The target is a Borreliaceae protein of the nucleoside 2-deoxyribosyltransferase superfamily, possibly just one domain of it. The binding site lay toward its C-terminal end, on several helices and a following loop, and mixed hydrophobic side chains with charged ones.

Target sequence: MKIYLASPFFKEEEIKLRDEVLKFLEEFNLEVFSPEHHAVKKMGLLEKVDYKFANRDIREKIREVDLKELVSSDIVLALVNYVDSGTAYERGFAFAKKIPSIDFFKDKQDSDFYNLMYSDCAAAFSNYKDLREGILTFKELWIKFKGDNENFRTFFDYLKAKLGNKLKKIFTTLPANEKCGC

Starting binder, a 68-residue minibinder with two helices: MSPEERVRRQMDRSFDDFMRAFAQLDARGASEEELEALVVAFLKSLRAFRRELREIAEAEARRRRRRR

Predicted complex (target, then binder):
């Protein structure tokens, strides 16, 4: 299963959260693409390319790499603790391509930081315990489709068409066994 | 057959049963509540299988430490 990690990486706190999540994702034995780390290496550019201030030609190539990796991904995991136009663009692109999205609001309540434009996610989690169970649930579903991401998207889109926002609630709450109100 | 293999076969069967049952109910014009109940039951079964696999792995890890 391939995850596209949609997150900002321009401030120290953004980089810290992204790197923490990248380390967390190592436990799942998944392919993970993170725009800053992986796009620069795929282009053969130096590690110290300033992604934010790169010239137009470099920025267009980075965008092309990022969008190709996003389209080939099974899941988008968005880190939404910090407002970021790039993350929002990638989430909107995933919505248009019917790629299931997971939003991560580390240590926050949904009402404090949730943008209306993220309401289409498949699930939203606020801690690593719940995020782990959510990722494992999506991985177990994905294994049934044997790496065919078009069939995986079609399956998920079919369920979403029948259940709408009820599907999001189900995928957010049922992977985790320990929630009160069973 | 190993305990892990047994659980994984049960998981595969549960997926196949869910896929078939959901498609059949939907084709018959089943209500949104009926379709929702089927998805809920399916995800609960996945959670239960995942717990069983975790318990099996923990038991195996304890046996390995005891043998050392």
């Amino acid at each position: 299963m391939k995850i596209y990690l949609a997150s900002p990486f321009f401030k120290e706190e953004e980089i810290k959260l992204r790197d923490e999540v990248l380390k967390f994702l190592e436990e799942f034995n998944l392919e993970v693409f993170s725009p800053e780390h992986h796009a620069v290496k795929k282009m053969g550019l130096l590690e110290k390319v300033d992604y934010k201030f790169a010239n137009r030609d470099i920025r267009e190539k980075i965008r092309e790499v990022d969008l190709k990796e996003l389209v080939s991904s099974d899941i988008v995991l968005a880190l939404v603790n910090y407002v970021d136009s790039g993350t929002a663009y990638e989430r909107g692109f995933a919505f248009a391509k019917k790629i299931p999205s997971i939003d991560f609001f580390k240590d926050k309540q949904d009402s404090d930081f949730y943008n209306l434009m993220y309401s289409d996610c498949a699930a939203a989690f606020s801690n690593y315990k719940d995020l782990r169970e959510g990722i494992l649930t999506f991985k177990e579903l994905w294994i049934k489709f044997k790496g065919d991401n078009e069939n995986f998207r079609t399956f998920f889109d079919y369920l979403k068409a029948k259940l709408g926002n009820k599907l999001k609630k189900i995928f957010t709450t049922l992977p985790a066994n320990e929630k009160c109100g069973c | 057959m190993s305990p892990e293999e047994r659980v994984r076969r049960q998981m595969d069967r549960s997926f196949d049963d869910f896929m078939r049952a959901f498609a059949q109910l939907d084709a018959r014009g089943a209500s949104e509540e009926e379709l929702e109940a089927l998805v809920v039951a399916f995800l609960k079964s996945l959670r239960a299988f995942r717990r069983e696999l975790r318990e099996i792995a923990e038991a195996e890890a304890r046996r390995r430490r005891r043998r050392r």

Every structure and verdict here reflects how a prediction model saw the interface, and none came from an experiment. Each candidate was made from the template, meaning the best design up to that point, and compared with it. Residues numbered up to 68 are the binder's, and higher numbers are the target's.

## Candidate 1

The swaps were F to L at position 15 and R to Y at position 47. F15 had packed against L141 and K144, while R47 had touched N177 and hydrogen-bonded to the L174 backbone. The score was about level, so the starting design remained the template. L15 lay against E140 and K144, and Y47 hydrogen-bonded to T137 beside L174 and P175. The new contacts may have offset the lost ones.

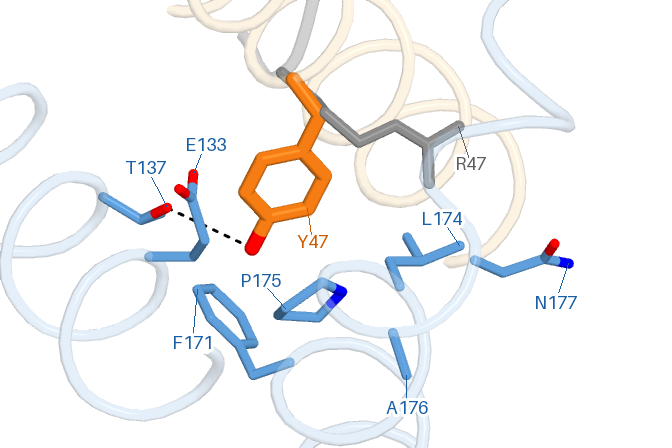
R to Y at position 47 near T137, L174 and P175, with the old side chain gray, the new one orange and target residues blue. These views use one predicted model apiece and draw its polar contacts as dashes; the text follows the consensus of the predictions, so the two can differ.

## Candidate 2

This one combined L to F at position 35, K to R at position 44 and E to A at position 55. L35 had grazed K162 and L163, K44 had rested on L174, and E55 had no lasting partner. By the score, it tied with the template. F35 settled against K162, R44 only brushed L174, and A55 stayed clear of the target, apparently an even trade.

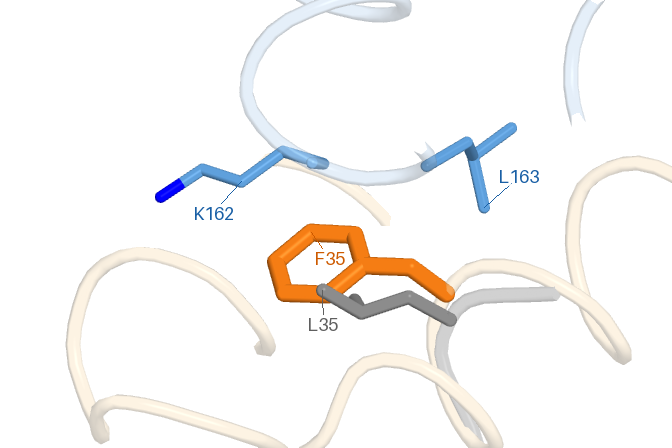
L to F at position 35, with K162 and L163.

## Candidate 3

M to K at position 11 came with E to W at position 36. M11 had lain against E140, and E36 had formed a salt bridge with K166. The result was far inferior by the score. K11 paired with E140 and W36 spread across K166, K169 and I170, but position 36 lost its charge pair, and the F18–F155 and F42–L141 contacts disappeared. The added bulk or charge may have shifted the helices.

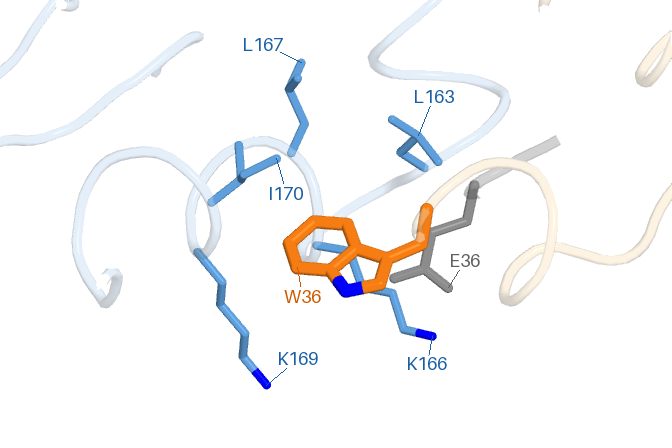
E to W at position 36, near K166, K169 and I170.

## Candidate 4

The swaps were D to R at position 16, which had no steady contact, and R to L at position 54, which had formed a salt bridge with E133. The score hardly moved. Neither new residue engaged the target, suggesting that this bridge was dispensable, perhaps because R50 also paired with E133.

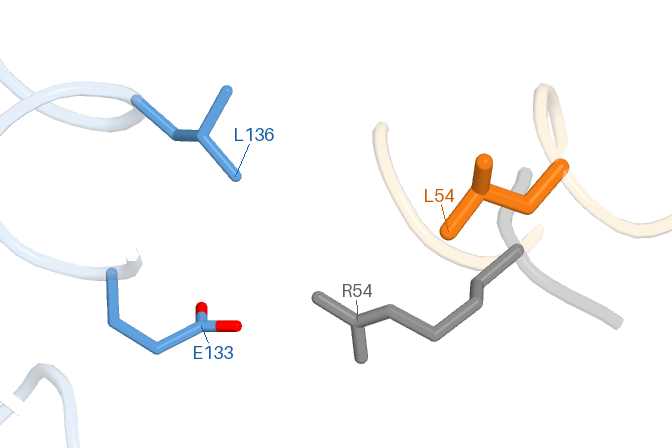
R to L at position 54, with E133 and L136.

## Candidate 5

Here the first helix took F to L at position 22 and D to E at position 26. F22 had packed against Y158, L159 and K162, and D26 had a hydrogen bond to Y158 and a salt bridge with K162. This pair was superior by the score and became the template. L22 touched F155 and E26 leaned on Y158, while L35 gained L159 and L163, and V39 moved from L163 to L159. Removing the ring may have let the second helix settle against L159, though the two swaps were not separated here.

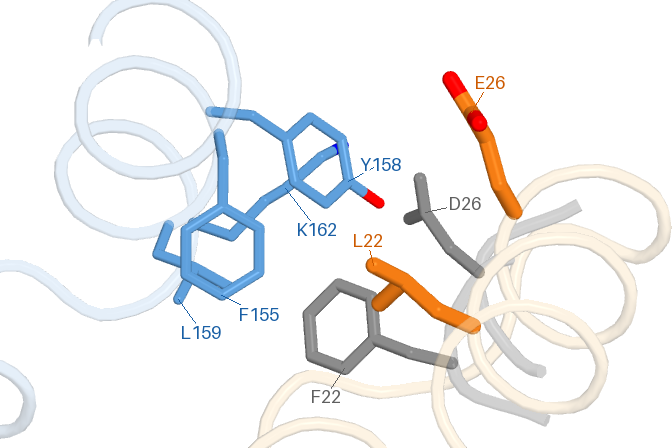
F to L at position 22 and D to E at position 26, with F155, Y158, L159 and K162.

## Candidate 6

The changes were F to W at position 15, R to K at position 47 and R to N at position 51. In the new template, F15 had rested on K144 and F145, R47 had hydrogen-bonded to the backbones of L174 and N177, and R51 had skimmed E178 and C182. The candidate scored much like the template. W15 kept both partners, K47 bonded to the P175 backbone, and N51 made no steady contact. Similar chemistry probably did similar work at 15 and 47.

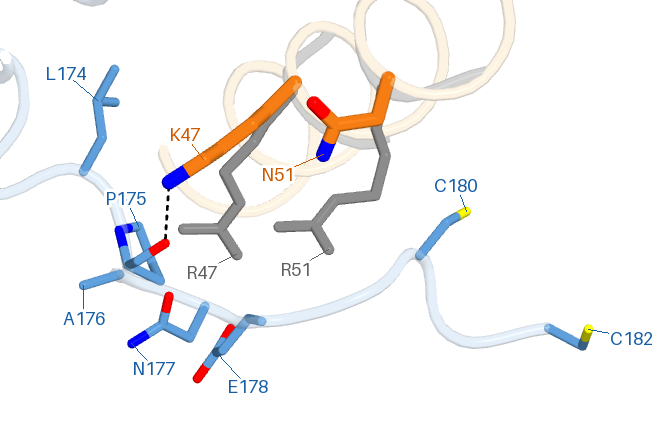
R to K at position 47 and R to N at position 51, beside the target's L174 to E178 stretch.

## Candidate 7

L to F at position 22 restored the original ring, alongside R to H at position 54. L22 had touched F155, and R54 had paired with E133. By the score this was inferior. F22 reached F155 and Y158, H54 held nothing, and the M11–E140 and F15–F145 contacts were lost. Since losing the R54 bridge had been tolerated earlier, the ring was the likelier cause.

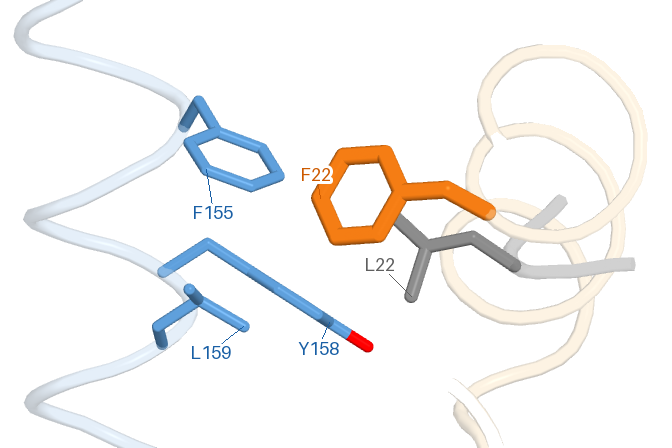
L to F at position 22, with F155, Y158 and L159.

## Candidate 8

This candidate carried F to S at position 15, V to I at position 39 and L to E at position 46. F15 had covered K144 and F145, V39 had touched L159, and L46 had sat on L141. It proved far inferior by the score. I39 added F171, but S15 lost F145, and E46 placed a negative charge near E140. Lost hydrophobic packing and charge repulsion were both plausible causes.

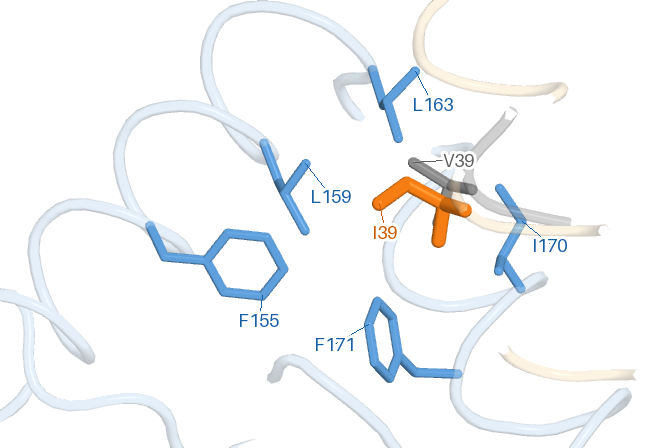
V to I at position 39, among F155, L159, L163, I170 and F171.

## Candidate 9

R to E at position 54 reversed the charge that had paired with E133, and R to Q at position 68 changed a terminal residue with no steady contact. The score was essentially unchanged. E54 just grazed R132 and Q68 stayed free, further evidence that position 54 contributed little.

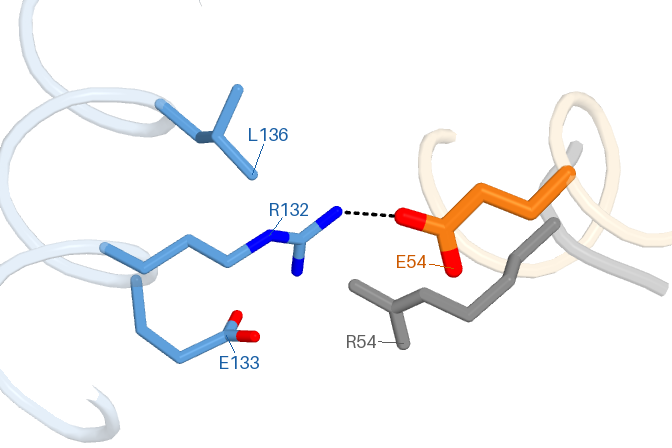
R to E at position 54, with R132, E133 and L136.

## Candidate 10

The swaps were E to D at position 36 and R to L at position 47. E36 had paired with K166, and R47 had bonded to the backbones of L174 and N177 while resting on E178. The score marked this one far inferior. The model could not place the binder with confidence, so no new contacts could be read. Aspartate has a shorter reach and leucine's side chain cannot hydrogen-bond, so either might have removed an anchor.

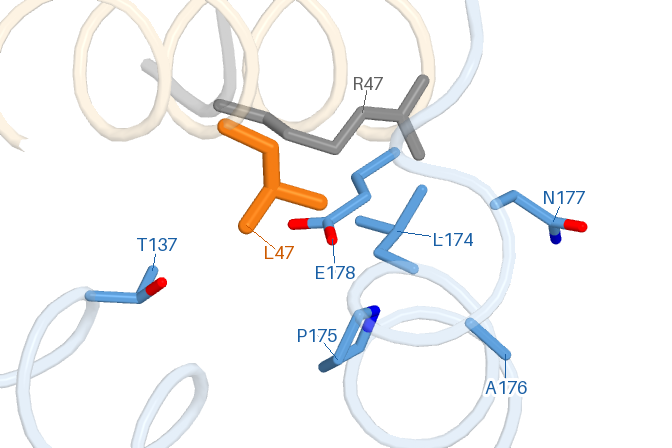
R to L at position 47, with T137 and the L174 to E178 stretch.

## Candidate 11

D to E at position 12 accompanied R to A at position 50. D12 had formed a salt bridge with K144. R50 had bridged E133 and E140, lain against L136, and hydrogen-bonded to T137 and the P175 backbone. Together the swaps were far inferior by the score. E12 only brushed K144, and A50 scarcely reached L136 and E140. Losing the arginine's network probably mattered, but the K144 bridge vanished too, even with the negative charge retained.

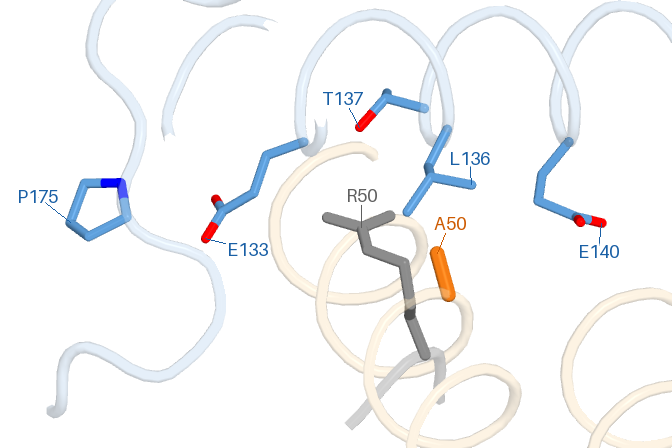
R to A at position 50, with E133, L136, T137, E140 and P175.

## Candidate 12

Two charged residues became amides: D to Q at position 12, previously paired with K144, and R to Q at position 47, previously bonded to the L174 and N177 backbones. The outcome was inferior by the score. Q12 kept a hydrogen bond to K144, and Q47 kept the bond to L174 but not N177. Neutral groups seemed to be only partial substitutes at one or both sites.

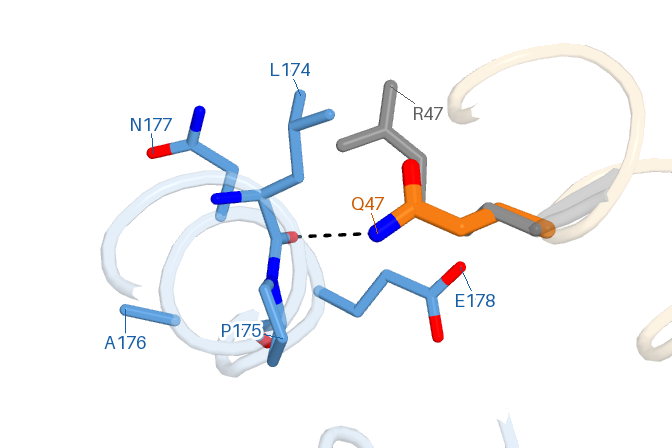
R to Q at position 47, beside L174, P175, A176, N177 and E178.

## Candidate 13

E to V at position 26 was paired with L to N at position 46. E26 had leaned on Y158, and L46 on L141. Judged by the score, the candidate was inferior. V26 still met Y158, whereas N46 left L141 and only skimmed T137 and E140. As in candidate 8, a polar residue at 46 coincided with a loss, suggesting that L141 needed a hydrophobic partner.

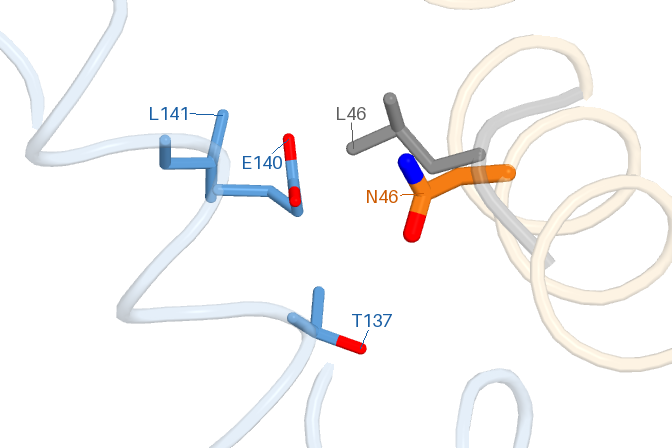
L to N at position 46, with T137, E140 and L141.

## Candidate 14

The second helix took L to A at position 35, E to D at position 36 and L to I at position 43. L35 had packed against L159, K162 and L163, E36 had paired with K166, and L43 had met I170, F171 and L174. This combination came out far inferior by the score, and the predicted placement was too uncertain to interpret. D36 was shared with candidate 10, which made it a suspect, but altered packing at 35 or 43 could also have been responsible.

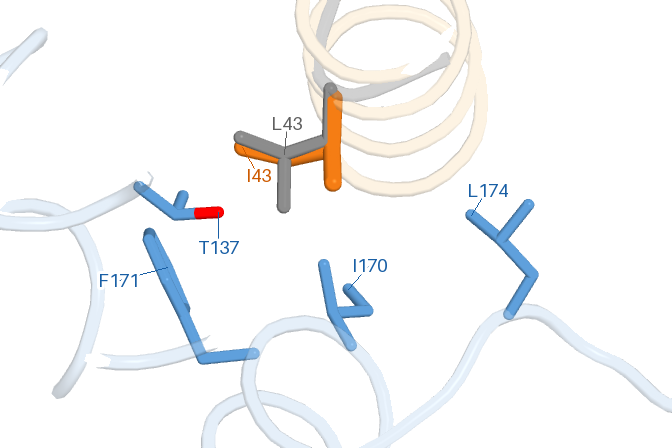
L to I at position 43, with T137, I170, F171 and L174.

## Candidate 15

The swaps were V to W at position 39, K to I at position 44 and R to L at position 50. V39 had touched L159, K44 had grazed L174, and R50 had held its polar network around E133, T137 and E140. The score rated the result inferior. W39 reached F155, L159, L163, L167, I170 and F171, and I44 rested on L174. L50 lay against L136 and E140 with no polar bonds. The extra packing may have failed to repay that loss, or the tryptophan may have crowded out L35 and L43, which each lost a contact.

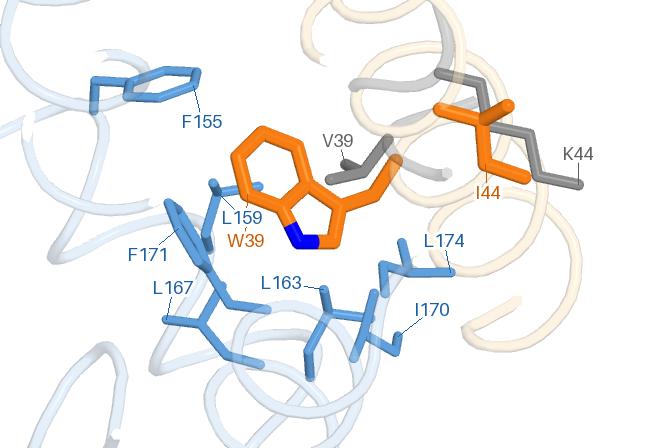
V to W at position 39 and K to I at position 44, near F155, L159, L163, I170, F171 and L174.

## Candidate 16

M to I at position 11 came with D to A at position 12. M11 had rested on E140, and D12 had paired with K144. By the score, this was far inferior. Both new residues made only glancing contact with those partners, and M19 lost F145. Every replacement of D12 had now removed its salt bridge and accompanied a decline, pointing to that bridge, although never in isolation.

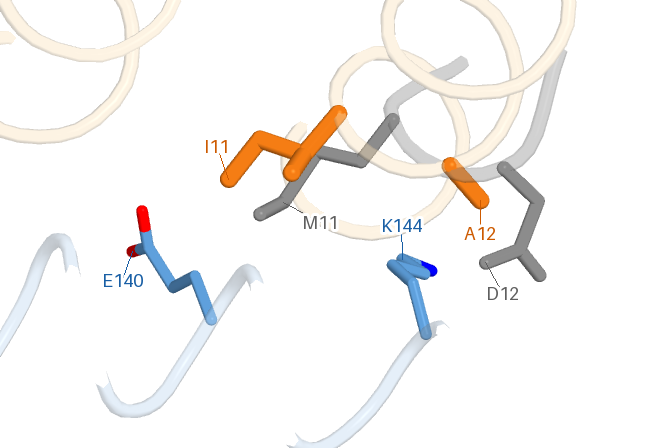
M to I at position 11 and D to A at position 12, with E140 and K144.

## Candidate 17

This candidate joined M to S at position 11, L to F at position 35 and K to R at position 44. M11 had touched E140, L35 had packed against L159, K162 and L163, and K44 had grazed L174. It was superior by the score and became the template. S11 hydrogen-bonded to K144, F35 lay against Y158 and K162, and R44 still only brushed L174. E26 gained a hydrogen bond to Y158 and a salt bridge with K162. The swaps at 35 and 44 had been part of a tie in candidate 2, so the serine may have helped, but the template had changed since then and the credit could not be assigned.

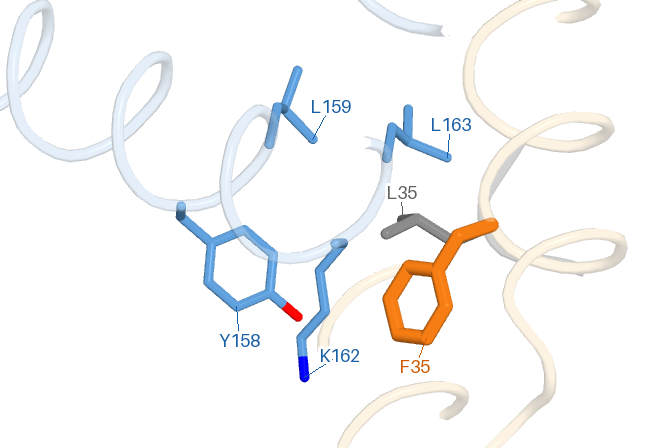
L to F at position 35, with Y158, L159, K162 and L163.

## What the predictions favored

Candidate 17 was the best overall, far superior to the start by the score and with a confidently predicted interface. It carried S11, L22, E26, F35 and R44.

Final sequence: MSPEERVRRQSDRSFDDFMRALAQLEARGASEEEFEALVVAFLRSLRAFRRELREIAEAEARRRRRRR

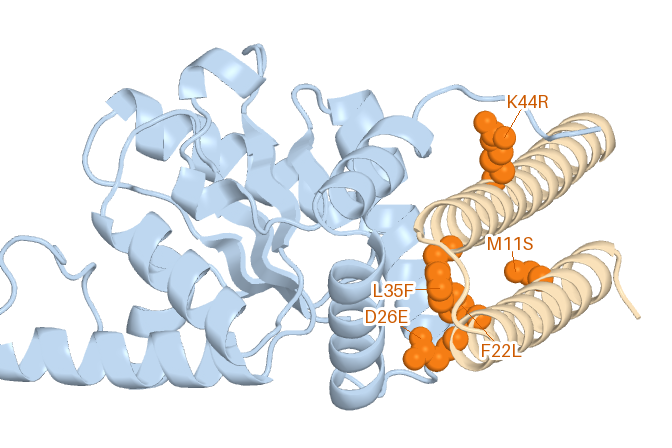
The final complex, with the target pale blue, the binder pale orange and side chains that differ from the start as orange spheres.

Since swaps always came in groups, preferences at single positions remained inferences. The predictions favored a hydrophobic center, with F15, F18 and M19 covering F145 and F155, V39, V40 and L43 covering the patch from L159 to L174, and F42 and L46 on L141. Leucine or tryptophan appeared acceptable at 15, leucine looked preferable to phenylalanine at 22, and phenylalanine at 35 fitted against Y158 and K162.

Around that center, they favored well-placed polar partners: D12 and S11 for K144, E26 for Y158 and K162, E32 and E36 for K166, and R50 for E133, T137 and E140. Position 47 suited a long hydrogen-bond donor, with arginine, lysine and tyrosine all tolerated, while the charge at 54 seemed optional.

The predictions argued against polar residues at 46, serine at 15, and replacing D12, E36 or R50, even when an acid was exchanged for another acid. They also gave no reason to add bulk simply to touch more of the target.